# Designing an antibody Fv against a Cytophagales anti-anti-sigma factor

Target, an anti-anti-sigma factor from Cytophagales: MTHTIQKHEQYALVNIHESAFDDAMATELETVARGLFREGFHNLILNFATATSITSAGISILKKINMLCSRELGLMVLVSDNDDFVDLLIDGKIRDVTILPSVEEGIDAVFMNDLENEFSAESDDFNDDDMDEDGYTQSEKP

Starting Fv, numbered sequentially along each chain: VH: QVQLKESGPGILQPSQTLSLTCSFSGFSLSTKKIRASWIRQPSGKGLEWLAHISRKDYEYYNPSLKSRLKISKDTSNNQVFLKITSVDTADTATYYCVQIVKSYWGQGTSVTVSS VL: DIVLTQSPGSLAVSLGQRATISCRASESLSPILPHFFHWYQQKPGQPPKLLIYRASTRESGIPDRFSGSGSRTDFTLTINPVEADDVATYYCQQIRRFIMTFGAGTKLEIK

This is the structural model for those sequences.
């Protein structure tokens, strides 16, 4: 998988330079994401800069990464300005996923999510053992 | 409900380090989730944000002051701290700790840097 | 840094009339995520008090005669009708990417 990683204090940006996101790339992305989680990242921006297709294994890995980010009150952002590819992501039915057309909007979404978590005294004051009642934050689109 | 109270030295001389403490009370708080901003206001003037420490321990600083600022927290004692190095008379202000946007402001602590 | 320019610096309004306070951001705030903009009221000898968050949502306990509007670069606080209790200084604030800036303030007085 041709990719670059930019690490910032609050998020990691993974730029993916593949036109077809296949099963082998899904496995590699999982390895990359788990490494970033071990480094303490909870917000991941996955930029599908040139992607036009994704396999069902690709969607399954995105579901897993989305769940792992959400457990830490973080955000997984999927970036694509390709409408057909965005339709494939939407069709994947990833729970509460954030899909945005640019990296700059993805960065804003990450900080908006973190800011909303700073306001939400109730969700954090009691327990974060399993993200139980409502791990969802009111971050952006319906 | 969370209550915040600032404490500080009152009076400093130039070149000293200003140390401020924000103490949280109201035990509905999780000690893991302490977060606050520091905002200052010189007498008769506007508001200036200084720093924020997040529930995830991220530190954010006013870029124009960043080299002089250090924010930290002590979760076991429900406290947030701010240090400002190399103070001068321009640092004379009321200092507020704030749990941002939720309108939980402390009453402020006055700091005078006397030349 | 995003500079917030408030206007006017001071405003004198008759009781029962409308007060309008403008705040302009030096850069466009996100067109998709417009909610990093807030309004505060500060009375003498008191800390600031949140009035409006996310440009247009009133904080709990704030009367509906306070309203906020705007997006991108141009934001407005409206007080209608103005009451004697509204004598205060009003500040706009933006918090894009946790870098917080305030407007210089607008002092509201009763004519």

Every structure and binding effect described here is a computational prediction rather than a measurement.

## Around target Glu118

Variant 1. What does heavy His52Tyr + heavy Arg55Asn + light Ile32Lys + light Ile95Met do to the starting design?

Result: Predicted binding is essentially unchanged, so the start remains the reference, the best design so far. Heavy Tyr52 preserves a hydrogen bond to target Glu118, while the neutral heavy Asn55 gives up salt bridges to target Glu118 and Asp124. Both new light-chain residues only graze the target. The pose shifts and heavy Arg35 moves to target Ala121 and Glu122, which may compensate.

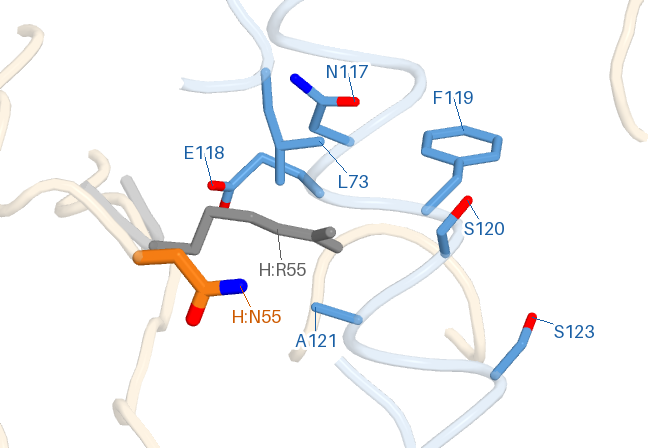
Heavy Arg55Asn near target Asn117, Glu118 and Ser120, with the old side chain gray, the new one orange and target residues blue. Dashes in these pictures mark polar contacts in a single prediction; the discussion ignores those that don't recur across predictions.

Variant 2. How does heavy Arg35His + heavy Arg55Asp fare?

Result: The pair is computed to be strongly unfavorable. Both arginines hydrogen-bond to the backbone of target Glu118 in the reference. Removing two positive charges and adding a negative one plausibly suits this acidic region poorly, but the variant cannot be placed reliably.

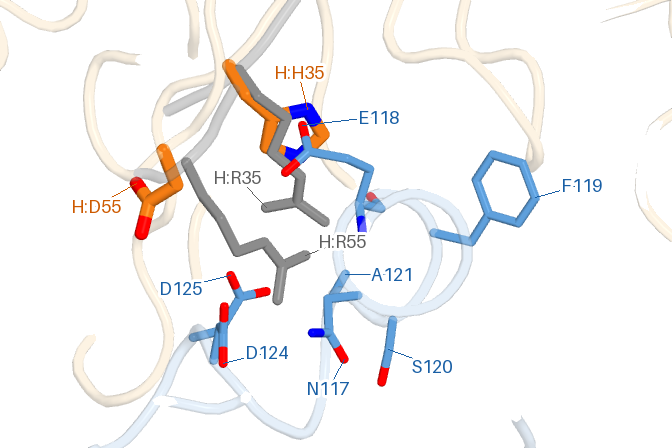
Heavy Arg35His + heavy Arg55Asp, overlaid on the reference pose near target Glu118 and Asp124.

Variant 3. What follows from heavy His52Tyr + heavy Ile100Arg + light Phe36Asn + light Phe98Leu?

Result: A large predicted loss follows, with no dependable pose. In the reference, heavy Ile100 rests against target Phe119, and the two light-chain phenylalanines cover the target helix from Phe111 to Glu118. Charged, polar or smaller replacements may undo this largely hydrophobic packing.

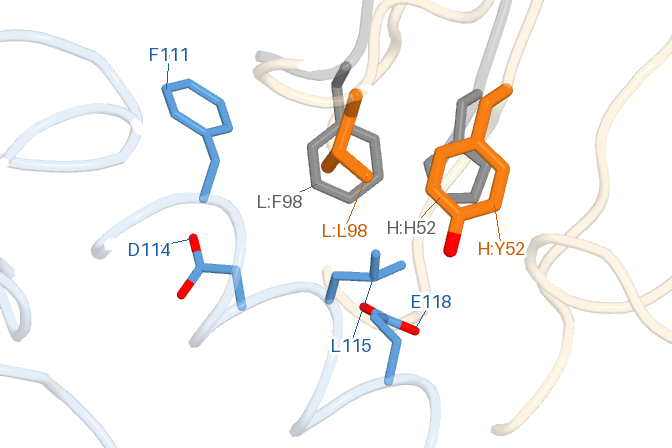
Light Phe98Leu + heavy His52Tyr beside target Phe111, Leu115 and Glu118.

Variant 4. What about heavy Leu29Ile + light Phe98Leu?

Result: This too is computed to be strongly unfavorable, and its pose is uncertain. Heavy Leu29 is peripheral, whereas light Phe98 lies against target Phe111, Asp114, Leu115 and Glu118. Losing the aromatic ring is therefore the likelier cause, though it is not tested alone.

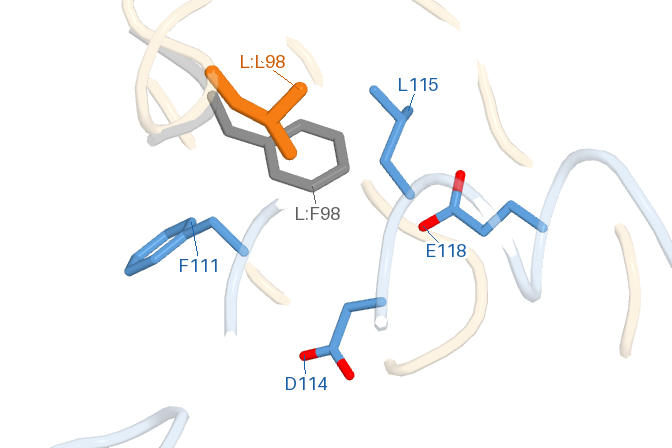
Light Phe98Leu with target Phe111, Asp114, Leu115 and Glu118.

Variant 5. What is the effect of heavy Lys33Arg + heavy Arg55Asp + heavy Lys102Arg + light Phe98Tyr?

Result: A predicted gain makes this the reference. Light Tyr98 keeps the ring's packing and adds hydrogen bonds to target Glu118 and the backbone of Asp114 and Leu115. Heavy Arg33 forms a salt bridge with target Asp124, and heavy Arg102 settles against target Phe119. Together these may outweigh placing heavy Asp55 beside the similarly charged target Glu118.

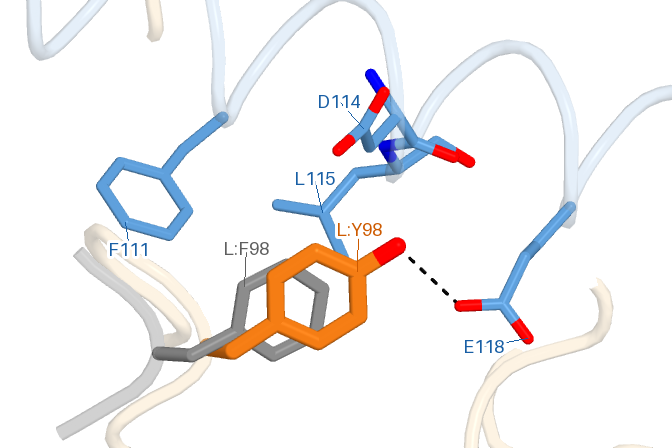
Light Phe98Tyr with target Phe111, Asp114, Leu115 and Glu118.

## The CDR1 loops, the target helix and its acidic tail

Variant 6. How does light Pro34Leu + light His35Lys compare?

Result: The pair is computed to be favorable and is carried forward. Light His35 lies against target Met112, while its lysine replacement makes a salt bridge with target Glu116. Light Leu34 has no stable contact, but the pose shifts and light Ile32 meets target Ala109 and Met112. Charge pairing and repositioning could both contribute.

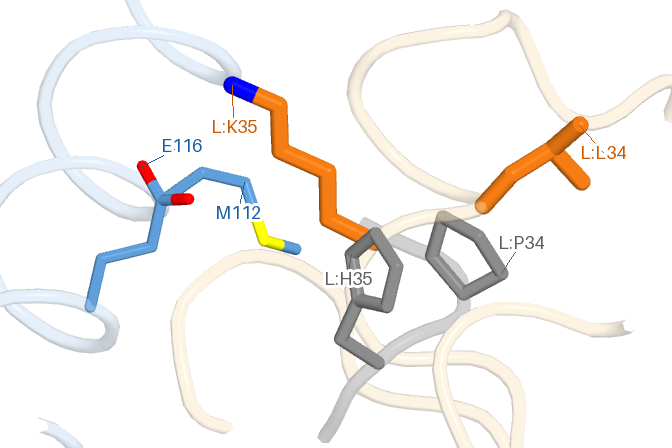
Light Pro34Leu + light His35Lys near target Met112 and Glu116.

Variant 7. What happens with heavy Ser28His + heavy Thr31Arg + light Leu33His + light Glu59Met?

Result: The predicted loss is large. Heavy position 28 leaves target Phe126, and light position 33 moves from target Asp108 to Met112, while neighboring light Ile32 loses target Leu100. A new contact between heavy Arg31 and target Asp124 apparently cannot offset the disturbed packing.

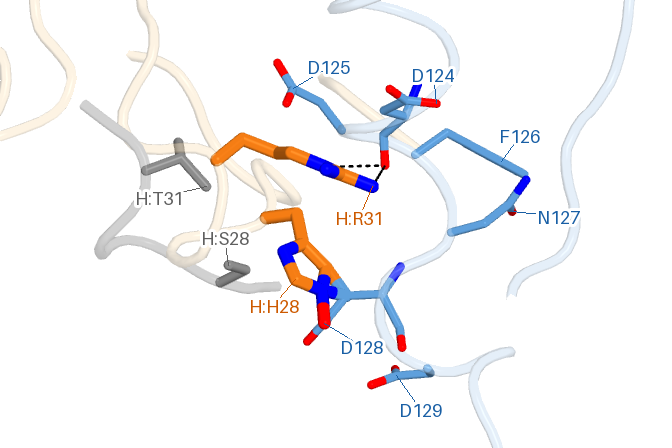
Heavy Ser28His + heavy Thr31Arg along target Asp124 to Asp129.

Variant 8. What comes of heavy Phe27Tyr + light Leu33Pro + light Phe36Trp + light Glu59Pro?

Result: The combination is computed to be strongly unfavorable. Light Pro33 loses leucine's contact with target Asp108, and the bulkier light Trp36 trades target Met112 for Phe119 as the pose shifts. Proline's rigidity and tryptophan's size may distort CDR-L1. The other two new residues make no lasting contact.

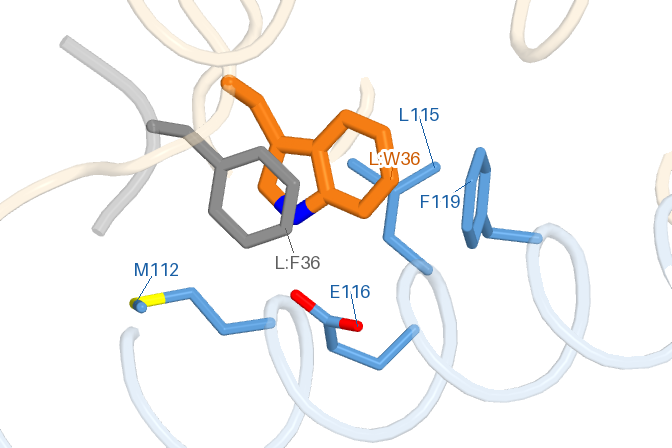
Light Phe36Trp among target Met112, Leu115, Glu116 and Phe119.

## CDR-H2 and the CDR3 loops

Variant 9. How does heavy Tyr60Asn + heavy Ile100Tyr fare?

Result: It brings a predicted loss. The shorter heavy Asn60 lacks tyrosine's hydrogen bond to target Gln10. Heavy Tyr100 still contacts target Leu115, but light Tyr98 loses its bond to that residue's backbone. The missing hydrogen bonds may explain the decline.

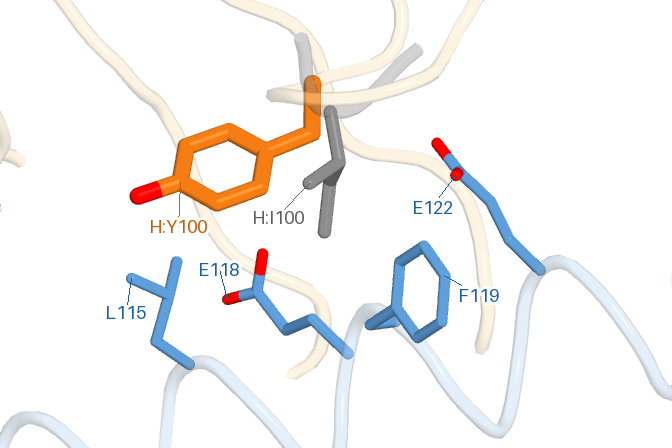
Heavy Ile100Tyr near target Leu115, Glu118 and Phe119.

Variant 10. What does heavy Leu29Tyr + heavy Tyr58His + heavy Arg102Tyr + light Arg97Lys do?

Result: The set is computed to be strongly unfavorable. Light Arg97 pairs with target Glu104 and Asp108 and lies along Ile107 and Phe111, whereas lysine only brushes Asp108, suggesting that charge alone is insufficient. In the shifted pose, heavy His58 also lacks a hydrogen bond to the target Glu9 backbone, and heavy position 102 leaves target Phe119.

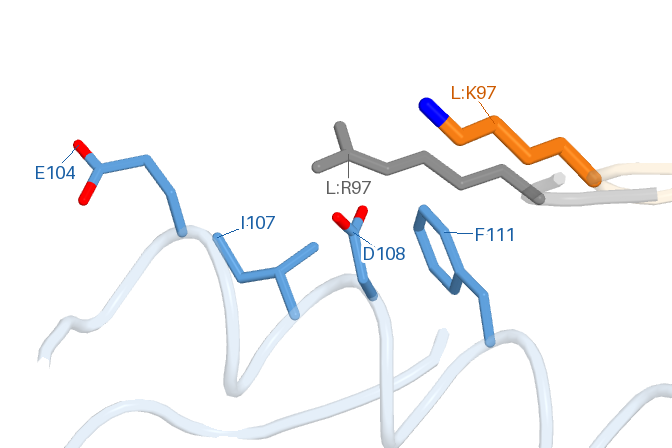
Light Arg97Lys with target Glu104, Ile107, Asp108 and Phe111.

Variant 11. What is the effect of heavy Phe27Val + heavy Asp55Tyr?

Result: The pair is computed to be about neutral, and the reference stays. Heavy Tyr55 removes the like-charge pairing with target Glu118 and hydrogen-bonds to target Asn117, while heavy position 27 remains off the interface. The pose shifts, but the contacts do not explain the lack of gain.

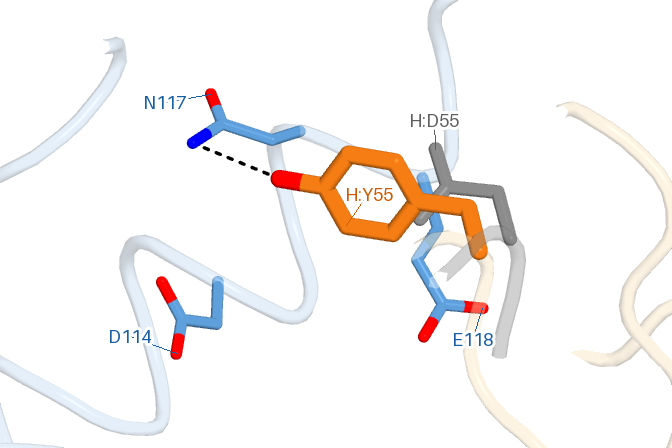
Heavy Asp55Tyr beside target Asp114, Asn117 and Glu118.

## The target helix and nearby loops

Variant 12. What happens with heavy Thr31Trp + heavy Arg33Ser + light Leu33Trp + light Phe36Asn?

Result: There is a large predicted loss. Of phenylalanine's partners, light Asn36 retains only target Leu115. Light Trp33 and heavy Ser33 disengage, and light Lys35 loses its salt bridge to target Glu116. Thinner coverage of the helix probably outweighs heavy Trp31 reaching target Glu122.

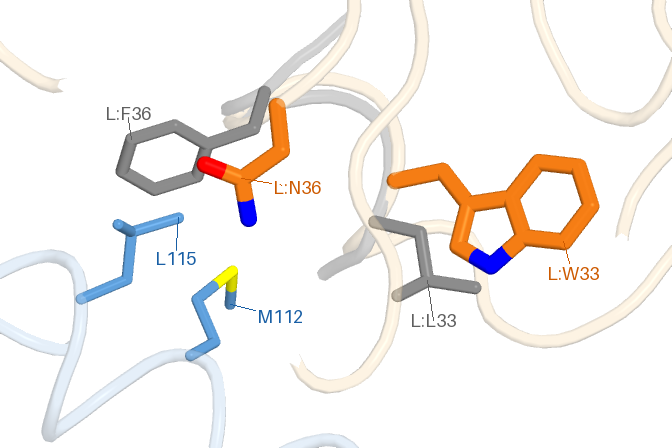
Light Leu33Trp + light Phe36Asn near target Met112 and Leu115, with the reference overlaid on the new pose.

Variant 13. What comes of heavy Ser28Leu + heavy Arg102Tyr + light Phe36His + light Arg54Asn?

Result: This variant is computed to be favorable and becomes the reference. Light His36 keeps phenylalanine's contacts, adds target Phe119 and hydrogen-bonds to target Glu116. Heavy Tyr102, scarcely engaged in variant 10, here bonds to the backbone of target Phe119 and Ala121 in a shifted pose. These additions seem to outweigh losing the light Arg54 salt bridge to target Glu116 and the heavy Ser28 contact with target Phe126.

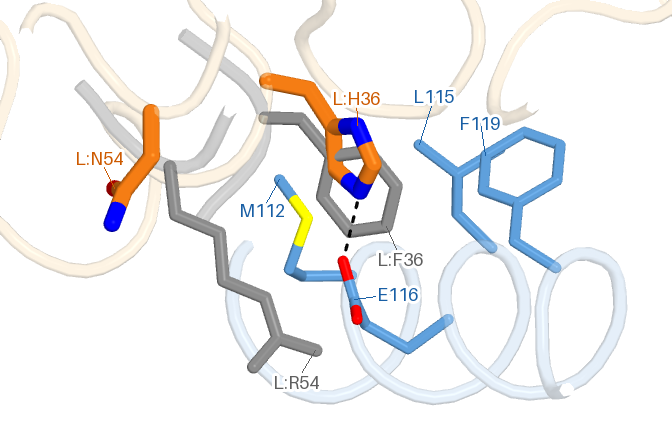
Light Phe36His + light Arg54Asn with target Met112, Leu115, Glu116 and Phe119.

Variant 14. How does heavy Ser30Asn + heavy Ser54Tyr + heavy Tyr58Asp + light Leu33Gly compare?

Result: It shows a large predicted loss, and no reliable pose emerges. Heavy Tyr58 contacts target Glu9 and Gln10 in the reference, so aspartate there might be repelled by the glutamate. Light Gly33 also removes the side chain that meets target Asp108.

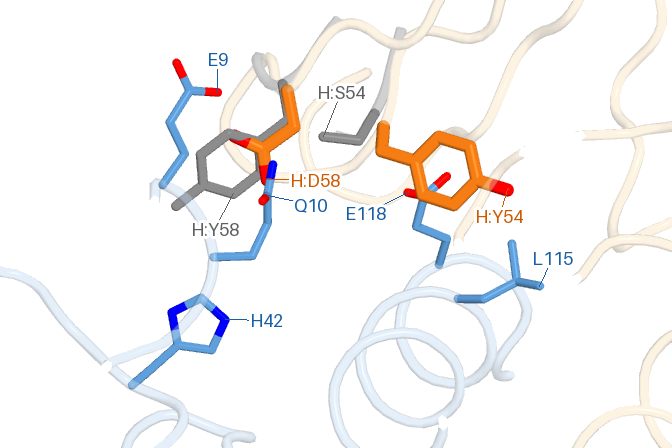
Heavy Ser54Tyr + heavy Tyr58Asp, overlaid on the reference pose near target Glu9, Gln10 and Glu118.

Variant 15. What follows from heavy Arg35Trp + light Leu33Met + light Arg97Glu + light Tyr98Trp?

Result: These substitutions are computed to be strongly unfavorable. Without a trustworthy pose, the reasons are tentative. Light Glu97 would face the acidic target Glu104 and Asp108, and the tryptophans may disrupt the hydrogen bonds of heavy Arg35 and light Tyr98 around target Glu118.

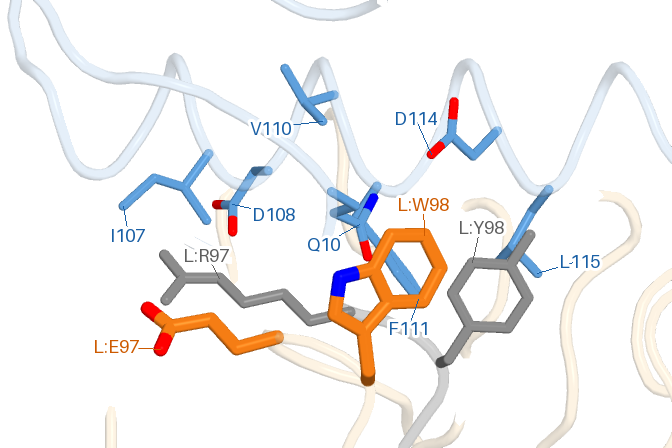
Light Arg97Glu + light Tyr98Trp near target Asp108, Phe111, Asp114 and Leu115.

## The whole interface

Variant 13 is the overall best, with a large predicted gain over the start. It carries heavy Ser28Leu + Lys33Arg + Arg55Asp + Lys102Tyr and light Pro34Leu + His35Lys + Phe36His + Arg54Asn + Phe98Tyr.

Its sequence: VH: QVQLKESGPGILQPSQTLSLTCSFSGFLLSTKRIRASWIRQPSGKGLEWLAHISDKDYEYYNPSLKSRLKISKDTSNNQVFLKITSVDTADTATYYCVQIVYSYWGQGTSVTVSS VL: DIVLTQSPGSLAVSLGQRATISCRASESLSPILLKHFHWYQQKPGQPPKLLIYNASTRESGIPDRFSGSGSRTDFTLTINPVEADDVATYYCQQIRRYIMTFGAGTKLEIK

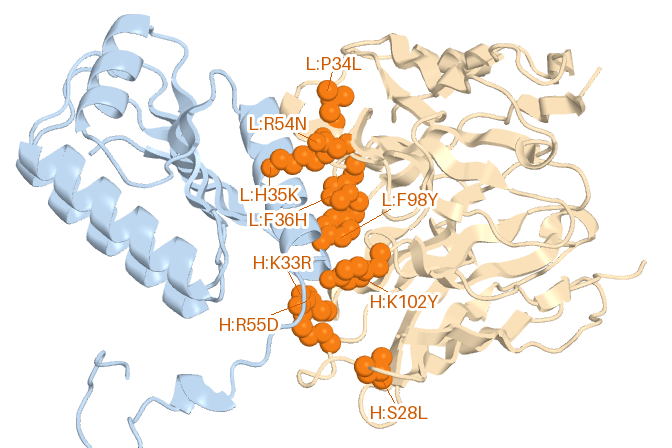
The final complex, with the target pale blue, the binder pale orange and side chains that differ from the start as orange spheres.

The predictions favor rings that both cover the target helix and form hydrogen bonds: tyrosine at light 98 over target Phe111 to Glu118, histidine at light 36 by target Glu116, and tyrosine at heavy 102 by target Phe119. They also favor keeping light Arg96 and Arg97 opposite the target's Glu104 and Asp108 patch, heavy Arg35 at target Glu118, and heavy Tyr58 and Tyr60 at the target's Glu9 and Gln10 loop. Light Ile32 and Leu33 supply aliphatic packing.

Because substitutions always come in groups, individual preferences remain inferences. The predicted losses argue against replacing light Leu33, light Arg97, heavy Arg35 or heavy Tyr58, and against leucine or tryptophan at light 98 and asparagine or tryptophan at light 36.